# Fitting a nanobody to a DUF3892 protein

The target is a DUF3892 domain-containing protein from Desulfosporinus, and the sequence used here may be just one domain of it.

Target sequence: MGDYGIYKVRFNINHSKIREAQVYKIKDNTININESITMNRESIISKIYSHDSFVTLIKDPGGYLQKGAEVYIYQLCLEDYIKTEDNCIRTDYLGKLSEF

The binder is a 125-residue nanobody with three binding loops, CDR1, CDR2 and CDR3. Residues are numbered sequentially along each chain, not by an antibody scheme.

Starting nanobody: QVQLVESGGGSVQAGGSLRLSCAASGKTFSILTMGWFRQAPGKEREGVAALYTISGYTYYADSVKGRFTVSLDNAKNTVYLQMNSLKPEDTALYYCAAAPLAGRRFYNPNHVAYWGQGTQVTVSA

Backbone model:
């Protein structure tokens, strides 16, 4: 089981789904800021179904990364979406993360 | 629009076994996680076991690991909880739970979408 933080995302053309994410491993509540991973959407979904944990990462006023919202799969119209809140919009939604 | 109906509760002596069933009906194609919570008198409702219907991944509370097994019969949309080596501490009202979400969020009862009515399990010393 792994714990991960999503810092930046890359969307598909119409911004309905993330295509890739910039991800950091989290160990003992510590974010490894020196080692980022690019994960595609399918890997993120597969890891959530395998009980890995994902959270968003946000910068505090001091410029340090902090854990944000929990990321989970929510299904709408037989299609999986990755979200940080329960809404009925047929898009991925991870809050206001930067794009890369 | 999912209904959950539990069965199989009852009374048993310590060391015994029970098998709970939870039949789901309605729009079950939207369910990604099914599982079991329990609530003993004076205690908060706690997660016991869960199964992700697509991946088949199972999760158990530490207090029941090795004694309880959750499984799914896809043809009947029924989840089971096999409870072995029962202890008096397992005495509780057991609830079937389901949600259109997957991930660790399910284990907070506030994010469960559908609840059964509960089935009583009583384990005597």
């Amino acid at each position: 089981m792994g714990d991960y933080g999503i810092y930046k995302v890359r969307f598909n053309i119409n911004h309905s789904k993330i295509r890739e994410a910039q991800v950091y491993k989290i160990k003992d509540n510590t974010i490894n800021i020196n080692e980022s991973i690019t994960m595609n959407r399918e890997s993120i979904i597969s890891k959530i179904y395998s009980h890995d944990s994902f959270v968003t990462l946000i910068k505090d006023p001091g410029g340090y990364l902090q854990k944000g919202a929990e990321v989970y799969i929510y299904q709408l119209c037989l299609e999986d979406y990755i979200k940080t809140e329960d809404n009925c919009i047929r898009t991925d939604y991870l809050g206001k993360l930067s794009e890369f | 629009q999912v209904q959950l109906v539990e069965s199989g509760g009852g009374s048993v002596q310590a060391g015994g076994s029970l098998r709970l069933s939870c039949a789901a009906s309605g729009k079950t194609f939207s369910i990604l996680t099914m599982g079991w919570f329990r609530q003993a008198p004076g205690k908060e409702r706690e997660g016991v076991a869960a199964l992700y219907t697509i991946s088949g991944y199972t999760y158990y509370a530490d207090s029941v690991k090795g004694r309880f097994t959750v499984s799914l019969d896809n043809a009947k949309n029924t989840v089971y909880l096999q409870m072995n080596s029962l202890k008096p501490e397992d005495t509780a009202l057991y609830y079937c739970a389901a949600a259109p979400l997957a991930g660790r969020r399910f284990y907070n009862p506030n994010h469960v979408a559908y609840w059964g009515q509960g089935t009583q399990v009583t384990v005597s010393a």

The site on the target includes helical residues Ile48 to Ser50, the nearby loop residue His51, and strand residues Asp3, Ser53, Glu70 and Tyr72 to Gln75. Loop residues such as Met1, Leu78 and Asp86 also contribute.

All structures and binding effects here are computed rather than measured, and may be mistaken. Each variant makes one mutation in the nanobody and is compared with the incumbent, the best design so far.

## Variant 1: S55T

In CDR2, the nanobody's Ser55 lies against target Tyr49 and hydrogen-bonds to its backbone. Would the nanobody bind better or worse after S55T?

Result: Better, by prediction. This variant becomes the incumbent.

Thr55 still rests on Tyr49, although the hydrogen bond is gone and the nanobody's Ile54 no longer packs there. Threonine's extra methyl group may suit the aromatic surface, but the contacts alone do not explain the gain.

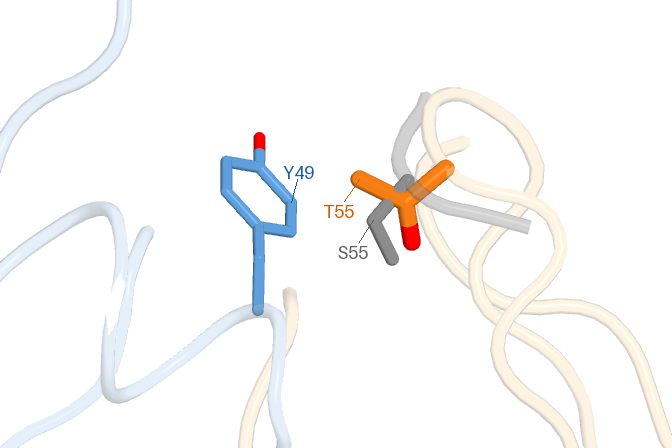
S55T beside target Tyr49, with the old side chain in gray, the new one in orange and the target in blue. Only one of the repeated predictions is pictured each time, with dashes for its possible hydrogen bonds; the text follows the consensus of the predictions, so the two can differ.

## Variant 2: R105G

Arg105 in CDR3 lies along target Tyr72, and its backbone hydrogen-bonds to target Glu70. How does R105G fare against the incumbent?

Result: It fares far worse in the prediction.

No reliable binding arrangement emerges. Glycine removes a long, positive side chain from an aromatic and acidic patch, and probably loosens the loop too.

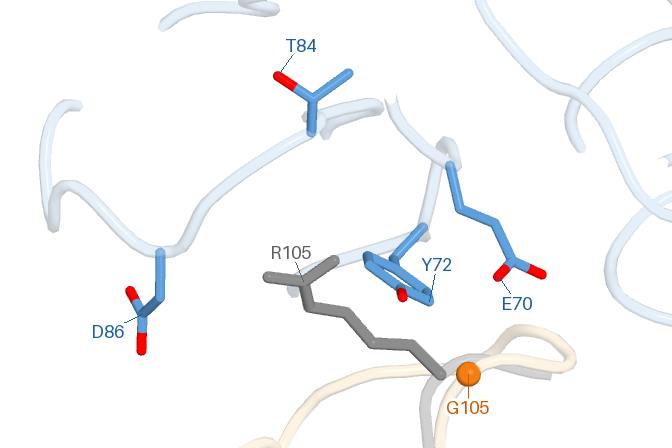
R105G with target Glu70, Tyr72, Thr84 and Asp86.

## Variant 3: Y59G

Tyr59 in CDR2 presses against target His51. With Y59G, would the complex be more or less stable?

Result: Much less stable, as modelled.

The nanobody has no dependable placement on the target. Removing the ring presumably leaves a gap beside His51.

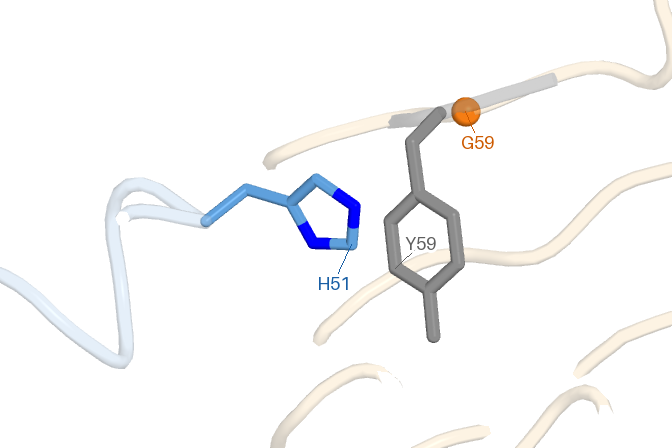
Y59G with target His51.

## Variant 4: L32G

Leu32 in CDR1 sits against target Gln75. Does L32G damage binding?

Result: It does; predicted binding suffers badly.

How this variant would dock is uncertain. The likely cost is the loss of nonpolar bulk against Gln75, perhaps along with a floppier CDR1.

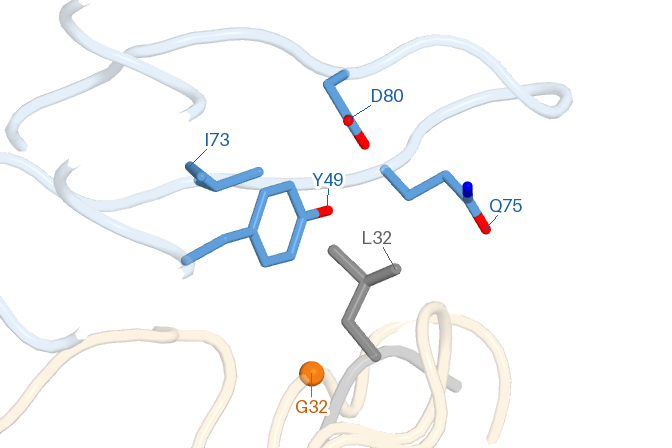
L32G with target Tyr49, Ile73, Gln75 and Asp80.

## Variant 5: Y57D

Tyr57 in CDR2 covers target Ser50 and His51. Would binding be better or worse after Y57D?

Result: Far worse, the prediction suggests.

No convincing complex forms in the model. Aspartate is probably too short to replace the ring, and its charge would be costly to shield from water.

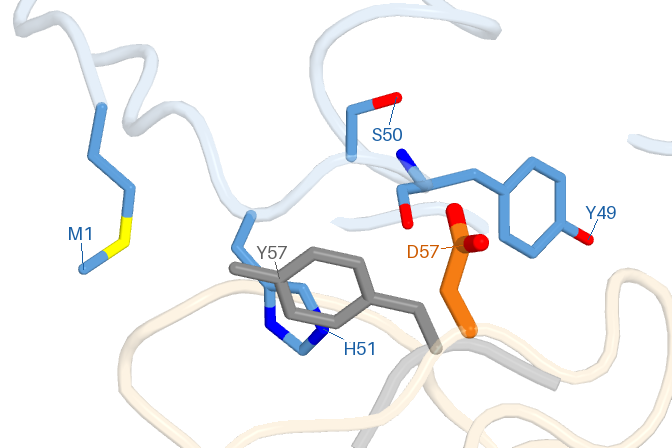
Y57D with target Met1, Tyr49, Ser50 and His51.

## Variant 6: L101G

Leu101 in CDR3 leans on target Tyr72. How does L101G compare with the incumbent?

Result: Predicted binding is about equal. The incumbent stays, with S55T as its only mutation.

Gly101 merely grazes target Ile73 and Tyr74, but the nanobody's Phe106 now meets Tyr72. That ring may make up for the missing leucine.

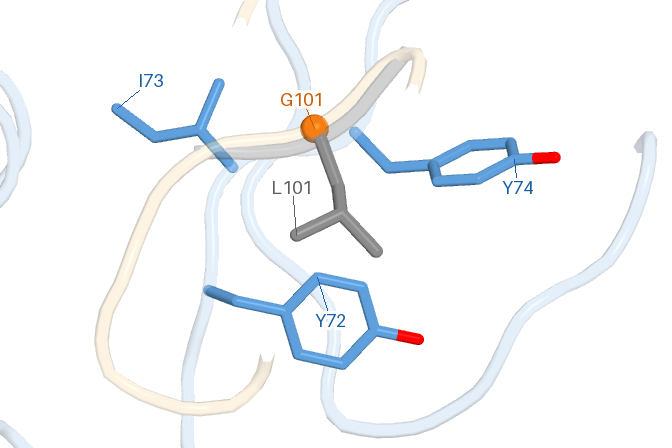
L101G with target Tyr72, Ile73 and Tyr74.

## Variant 7: P100L

Pro100 in CDR3 rests on target Tyr74 and forms a backbone-to-backbone hydrogen bond with target Gln75. Would P100L make the complex more or less stable?

Result: Less stable, by computation.

Leu100 still touches Tyr74, but the bond to Gln75 disappears. Proline's compact, rigid ring may seat the loop against this strand in a way that a larger, freer side chain cannot.

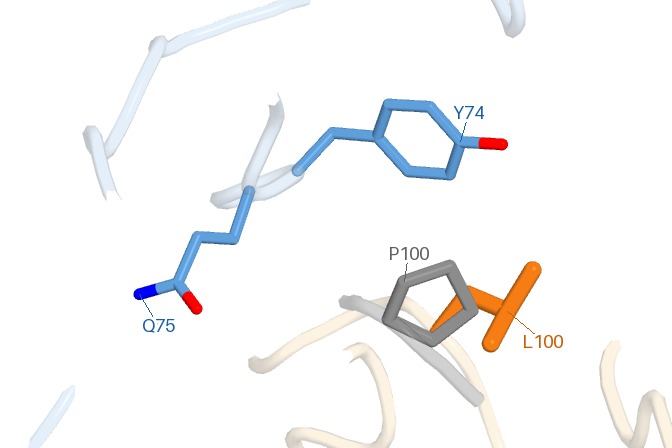
P100L with target Tyr74 and Gln75.

## Variant 8: H111Y

His111 in CDR3 only brushes target Asp86. Does H111Y harm binding?

Result: It does; binding is predicted to be far weaker.

Tyr111 makes similarly faint contact with Asp86, so the interface offers no explanation. Histidine might help shape CDR3 from within the nanobody, but that is conjecture.

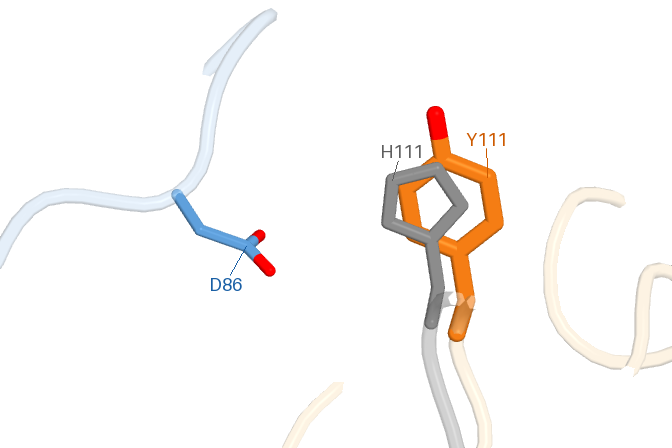
H111Y with target Asp86.

## Variant 9: L32I

Leu32 in CDR1 packs against target Gln75, and L32I moves its branch point closer to the backbone. Would the nanobody bind better or worse?

Result: Better, in the model. The incumbent is now L32I/S55T.

Ile32 keeps the Gln75 contact, and the nanobody's Arg105 gains a hydrogen bond to target Tyr72. Taken with the glycine result, this suggests that the position needs nonpolar bulk, and that isoleucine's shape lets CDR3 settle more favorably.

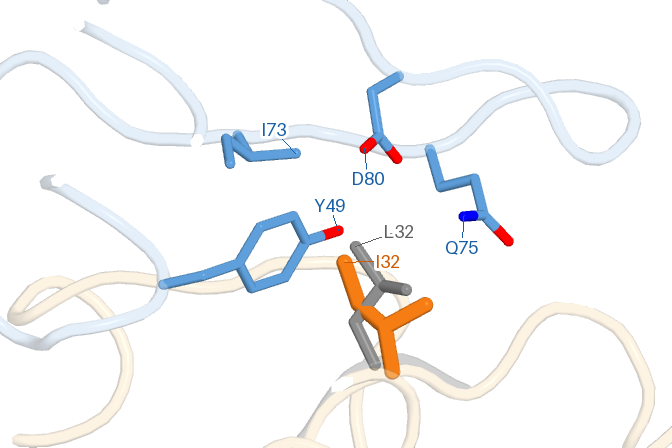
L32I with target Tyr49, Ile73, Gln75 and Asp80.

## Variant 10: P100Y

The nanobody's Pro100 touches target Tyr74 and pairs its backbone with that of target Gln75. How does P100Y fare against the incumbent?

Result: It is predicted to fare far worse.

Tyr100 preserves both interactions, but others shift. The nanobody's Tyr52 stops packing on target His51, while its Arg105 loses the hydrogen bond to target Tyr72 and switches its salt bridge from target Asp86 to Glu70. As with leucine, extra bulk and lost rigidity probably disturb the seating of the loop.

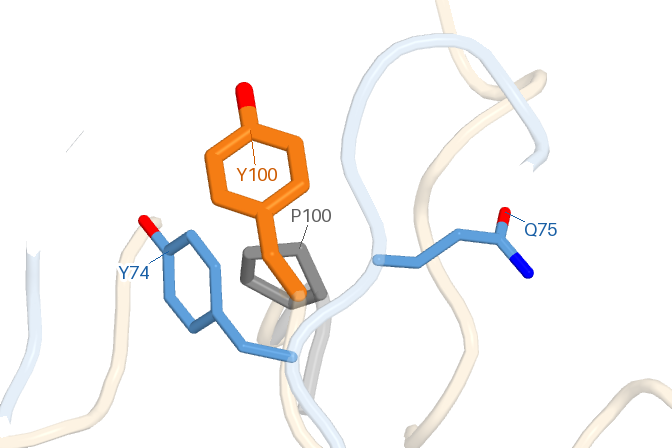
P100Y with target Tyr74 and Gln75.

## Variant 11: Y52K

Tyr52 in CDR2 nestles against target Tyr49 and His51 and hydrogen-bonds to the latter. Would the complex be more or less stable with Y52K?

Result: Its computed stability is much lower.

The model cannot place this variant with confidence. A flexible, charged lysine seems unable to reproduce a flat ring with a precisely positioned hydroxyl.

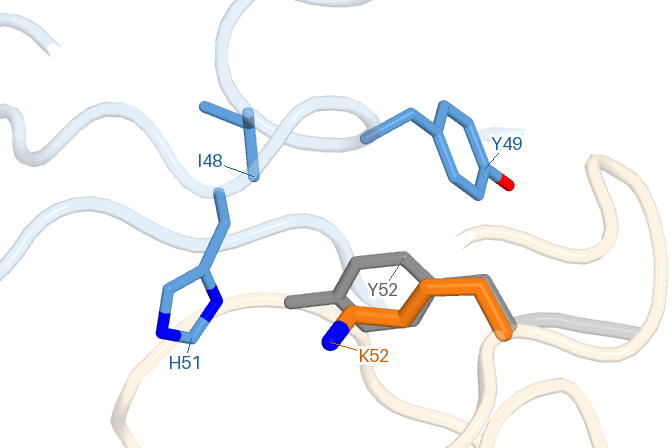
Y52K with target Ile48, Tyr49 and His51.

## Variant 12: Y59W

The nanobody's Tyr59 lies against target His51, and Y59W enlarges its ring system. Does this damage binding?

Result: It does; modelled binding falls sharply.

Trp59 still meets His51, and the nanobody's Ala102 gains contact with target Ile73. However, the nanobody's Tyr107 loses its hydrogen bond to His51. Tryptophan may crowd the residues gathered around this histidine.

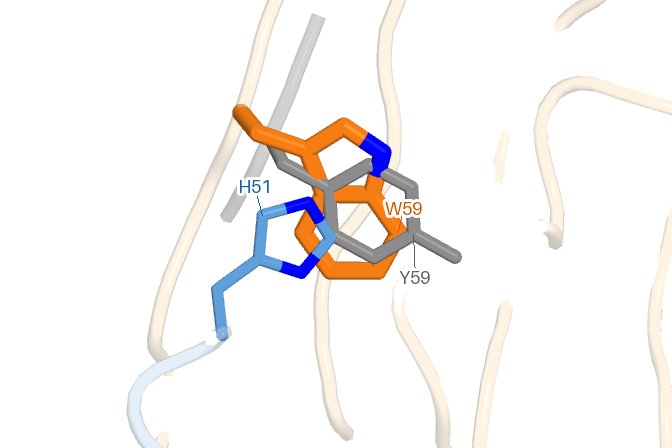
Y59W with target His51.

## Variant 13: Y57N

In the incumbent, Tyr57 covers target Ser50 and His51 and hydrogen-bonds to the Ser50 backbone. Would binding be better or worse after Y57N?

Result: Worse, according to the prediction.

Asn57 bonds to the backbone of target Tyr49 instead and gives up the ring's packing. The nanobody's Arg105 gains contact with target Glu70 but loses its bond to target Tyr72. Target His51 also loses packing from the nanobody's Tyr52 and a hydrogen bond from its Tyr107. Neutral asparagine appears easier to accommodate than aspartate, yet neither replaces the aromatic surface.

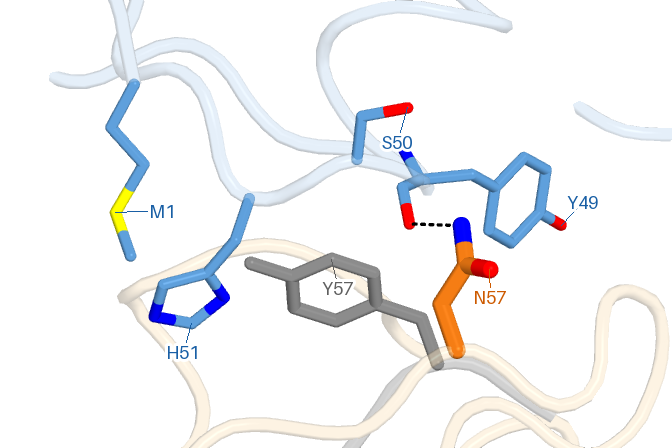
Y57N with target Met1, Tyr49, Ser50 and His51.

## Variant 14: Y59L

Y59L puts an aliphatic side chain where the nanobody's Tyr59 touches target His51. How does it compare with the incumbent?

Result: It fares far worse, as computed.

Leu59 keeps contact with His51. The nanobody's Arg104 loses its hydrogen bond to the His51 backbone, while its own backbone gains one to target Glu70. With glycine, tryptophan and leucine all doing poorly, the position seems to need tyrosine's particular size and shape.

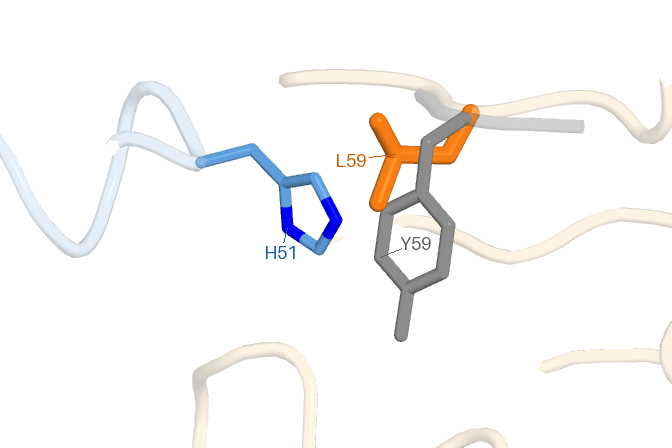
Y59L with target His51.

## Variant 15: Y52Q

The nanobody's Tyr52 contacts target Tyr49 and His51, with a hydrogen bond to His51. Would Y52Q leave the complex more or less stable?

Result: It is expected to be much less stable.

No trustworthy bound structure is found. Glutamine can form hydrogen bonds, but like lysine it probably lacks the shape to sit between these two rings.

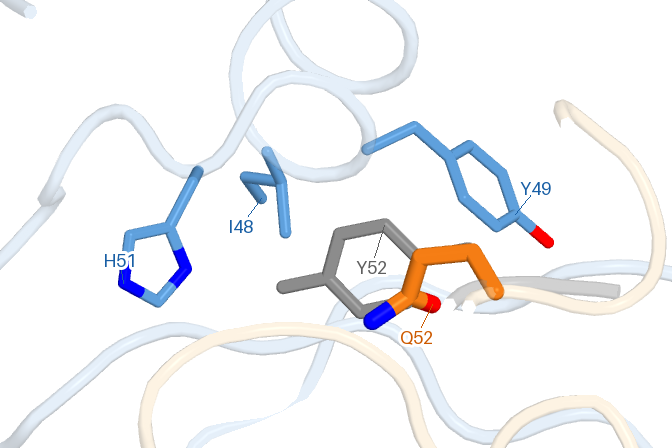
Y52Q with target Ile48, Tyr49 and His51.

## Variant 16: L101G

The nanobody's Leu101 still leans on target Tyr72, and the incumbent now carries Ile32. Does L101G damage binding in this setting?

Result: It does; predicted binding weakens.

Again Gly101 only skims target Ile73 and Tyr74, and the nanobody's Phe106 meets Tyr72. This time, Arg105 also loses the hydrogen bond to Tyr72 that arrived with L32I. That may explain why a mutation that was neutral earlier now carries a cost.

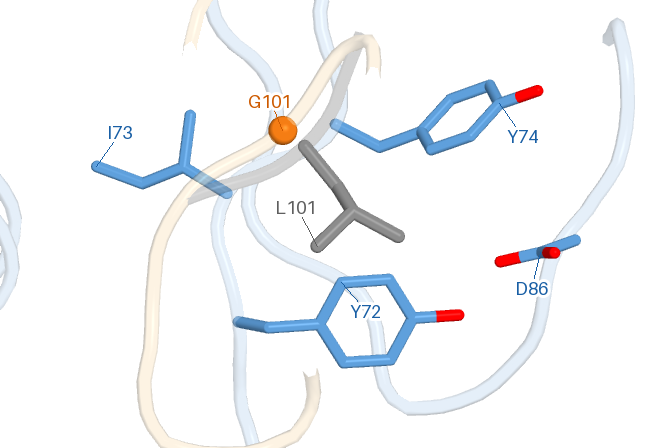
L101G with target Tyr72, Ile73, Tyr74 and Asp86.

## Variant 17: Y52F

The nanobody's Tyr52 packs against target Tyr49 and His51 and hydrogen-bonds to His51. Would binding be better or worse after Y52F, which removes only the hydroxyl?

Result: Far worse, by prediction.

Phe52 touches both residues but cannot make the hydrogen bond. New contacts from the nanobody's Ala102 to target Ile73, and from its Arg104 backbone to target Glu70, do not compensate. Together with lysine and glutamine, this suggests that both ring and hydroxyl are needed.

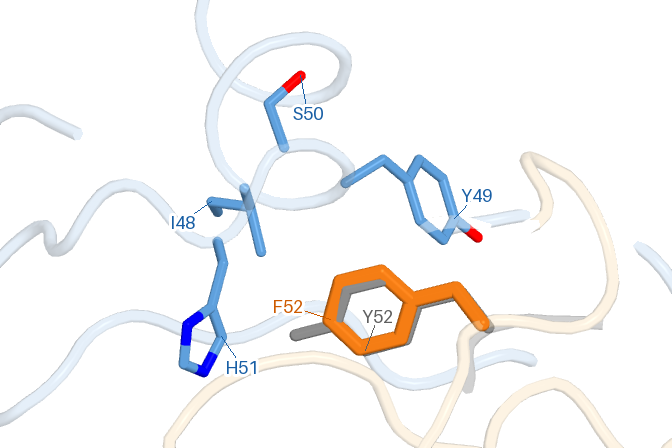
Y52F with target Ile48, Tyr49, Ser50 and His51.

## The resulting design

The best design is L32I/S55T. It is predicted to bind far better than the starting nanobody, and its interface is modelled with confidence.

Final sequence: QVQLVESGGGSVQAGGSLRLSCAASGKTFSIITMGWFRQAPGKEREGVAALYTITGYTYYADSVKGRFTVSLDNAKNTVYLQMNSLKPEDTALYYCAAAPLAGRRFYNPNHVAYWGQGTQVTVSA

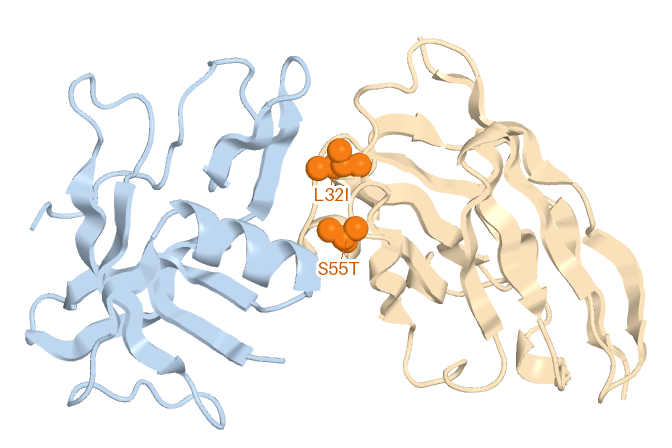
The final complex, with the target in pale blue, the nanobody in pale orange and the L32I/S55T side chains as orange spheres.

## What this target wants

The predictions favor a cluster of tyrosines around target Tyr49, Ser50 and His51. Nanobody position 52 appears to need both ring and hydroxyl, position 57 a broad aromatic surface, and position 59 tyrosine's specific fit. The nanobody's Tyr107 and Arg104 also contact His51, and Arg104 forms a salt bridge with target Asp3, though neither position was varied.

Along the target's strand, the predictions favor the nanobody's Pro100 against Tyr74 and Gln75, Leu101 against Tyr72, and Arg105 reaching Tyr72 and Asp86. Backbone hydrogen bonds from Pro100 and the untested Ala102 attach CDR3 to this strand.

The predicted gains come from modest changes to side chains that branch near the backbone: isoleucine at 32 against target Gln75, and threonine at 55 against target Tyr49. The predictions argue against replacing the CDR2 tyrosines, enlarging Pro100, or cutting contact residues down to glycine. They also disfavor tyrosine in place of His111, even though that residue hardly meets the target.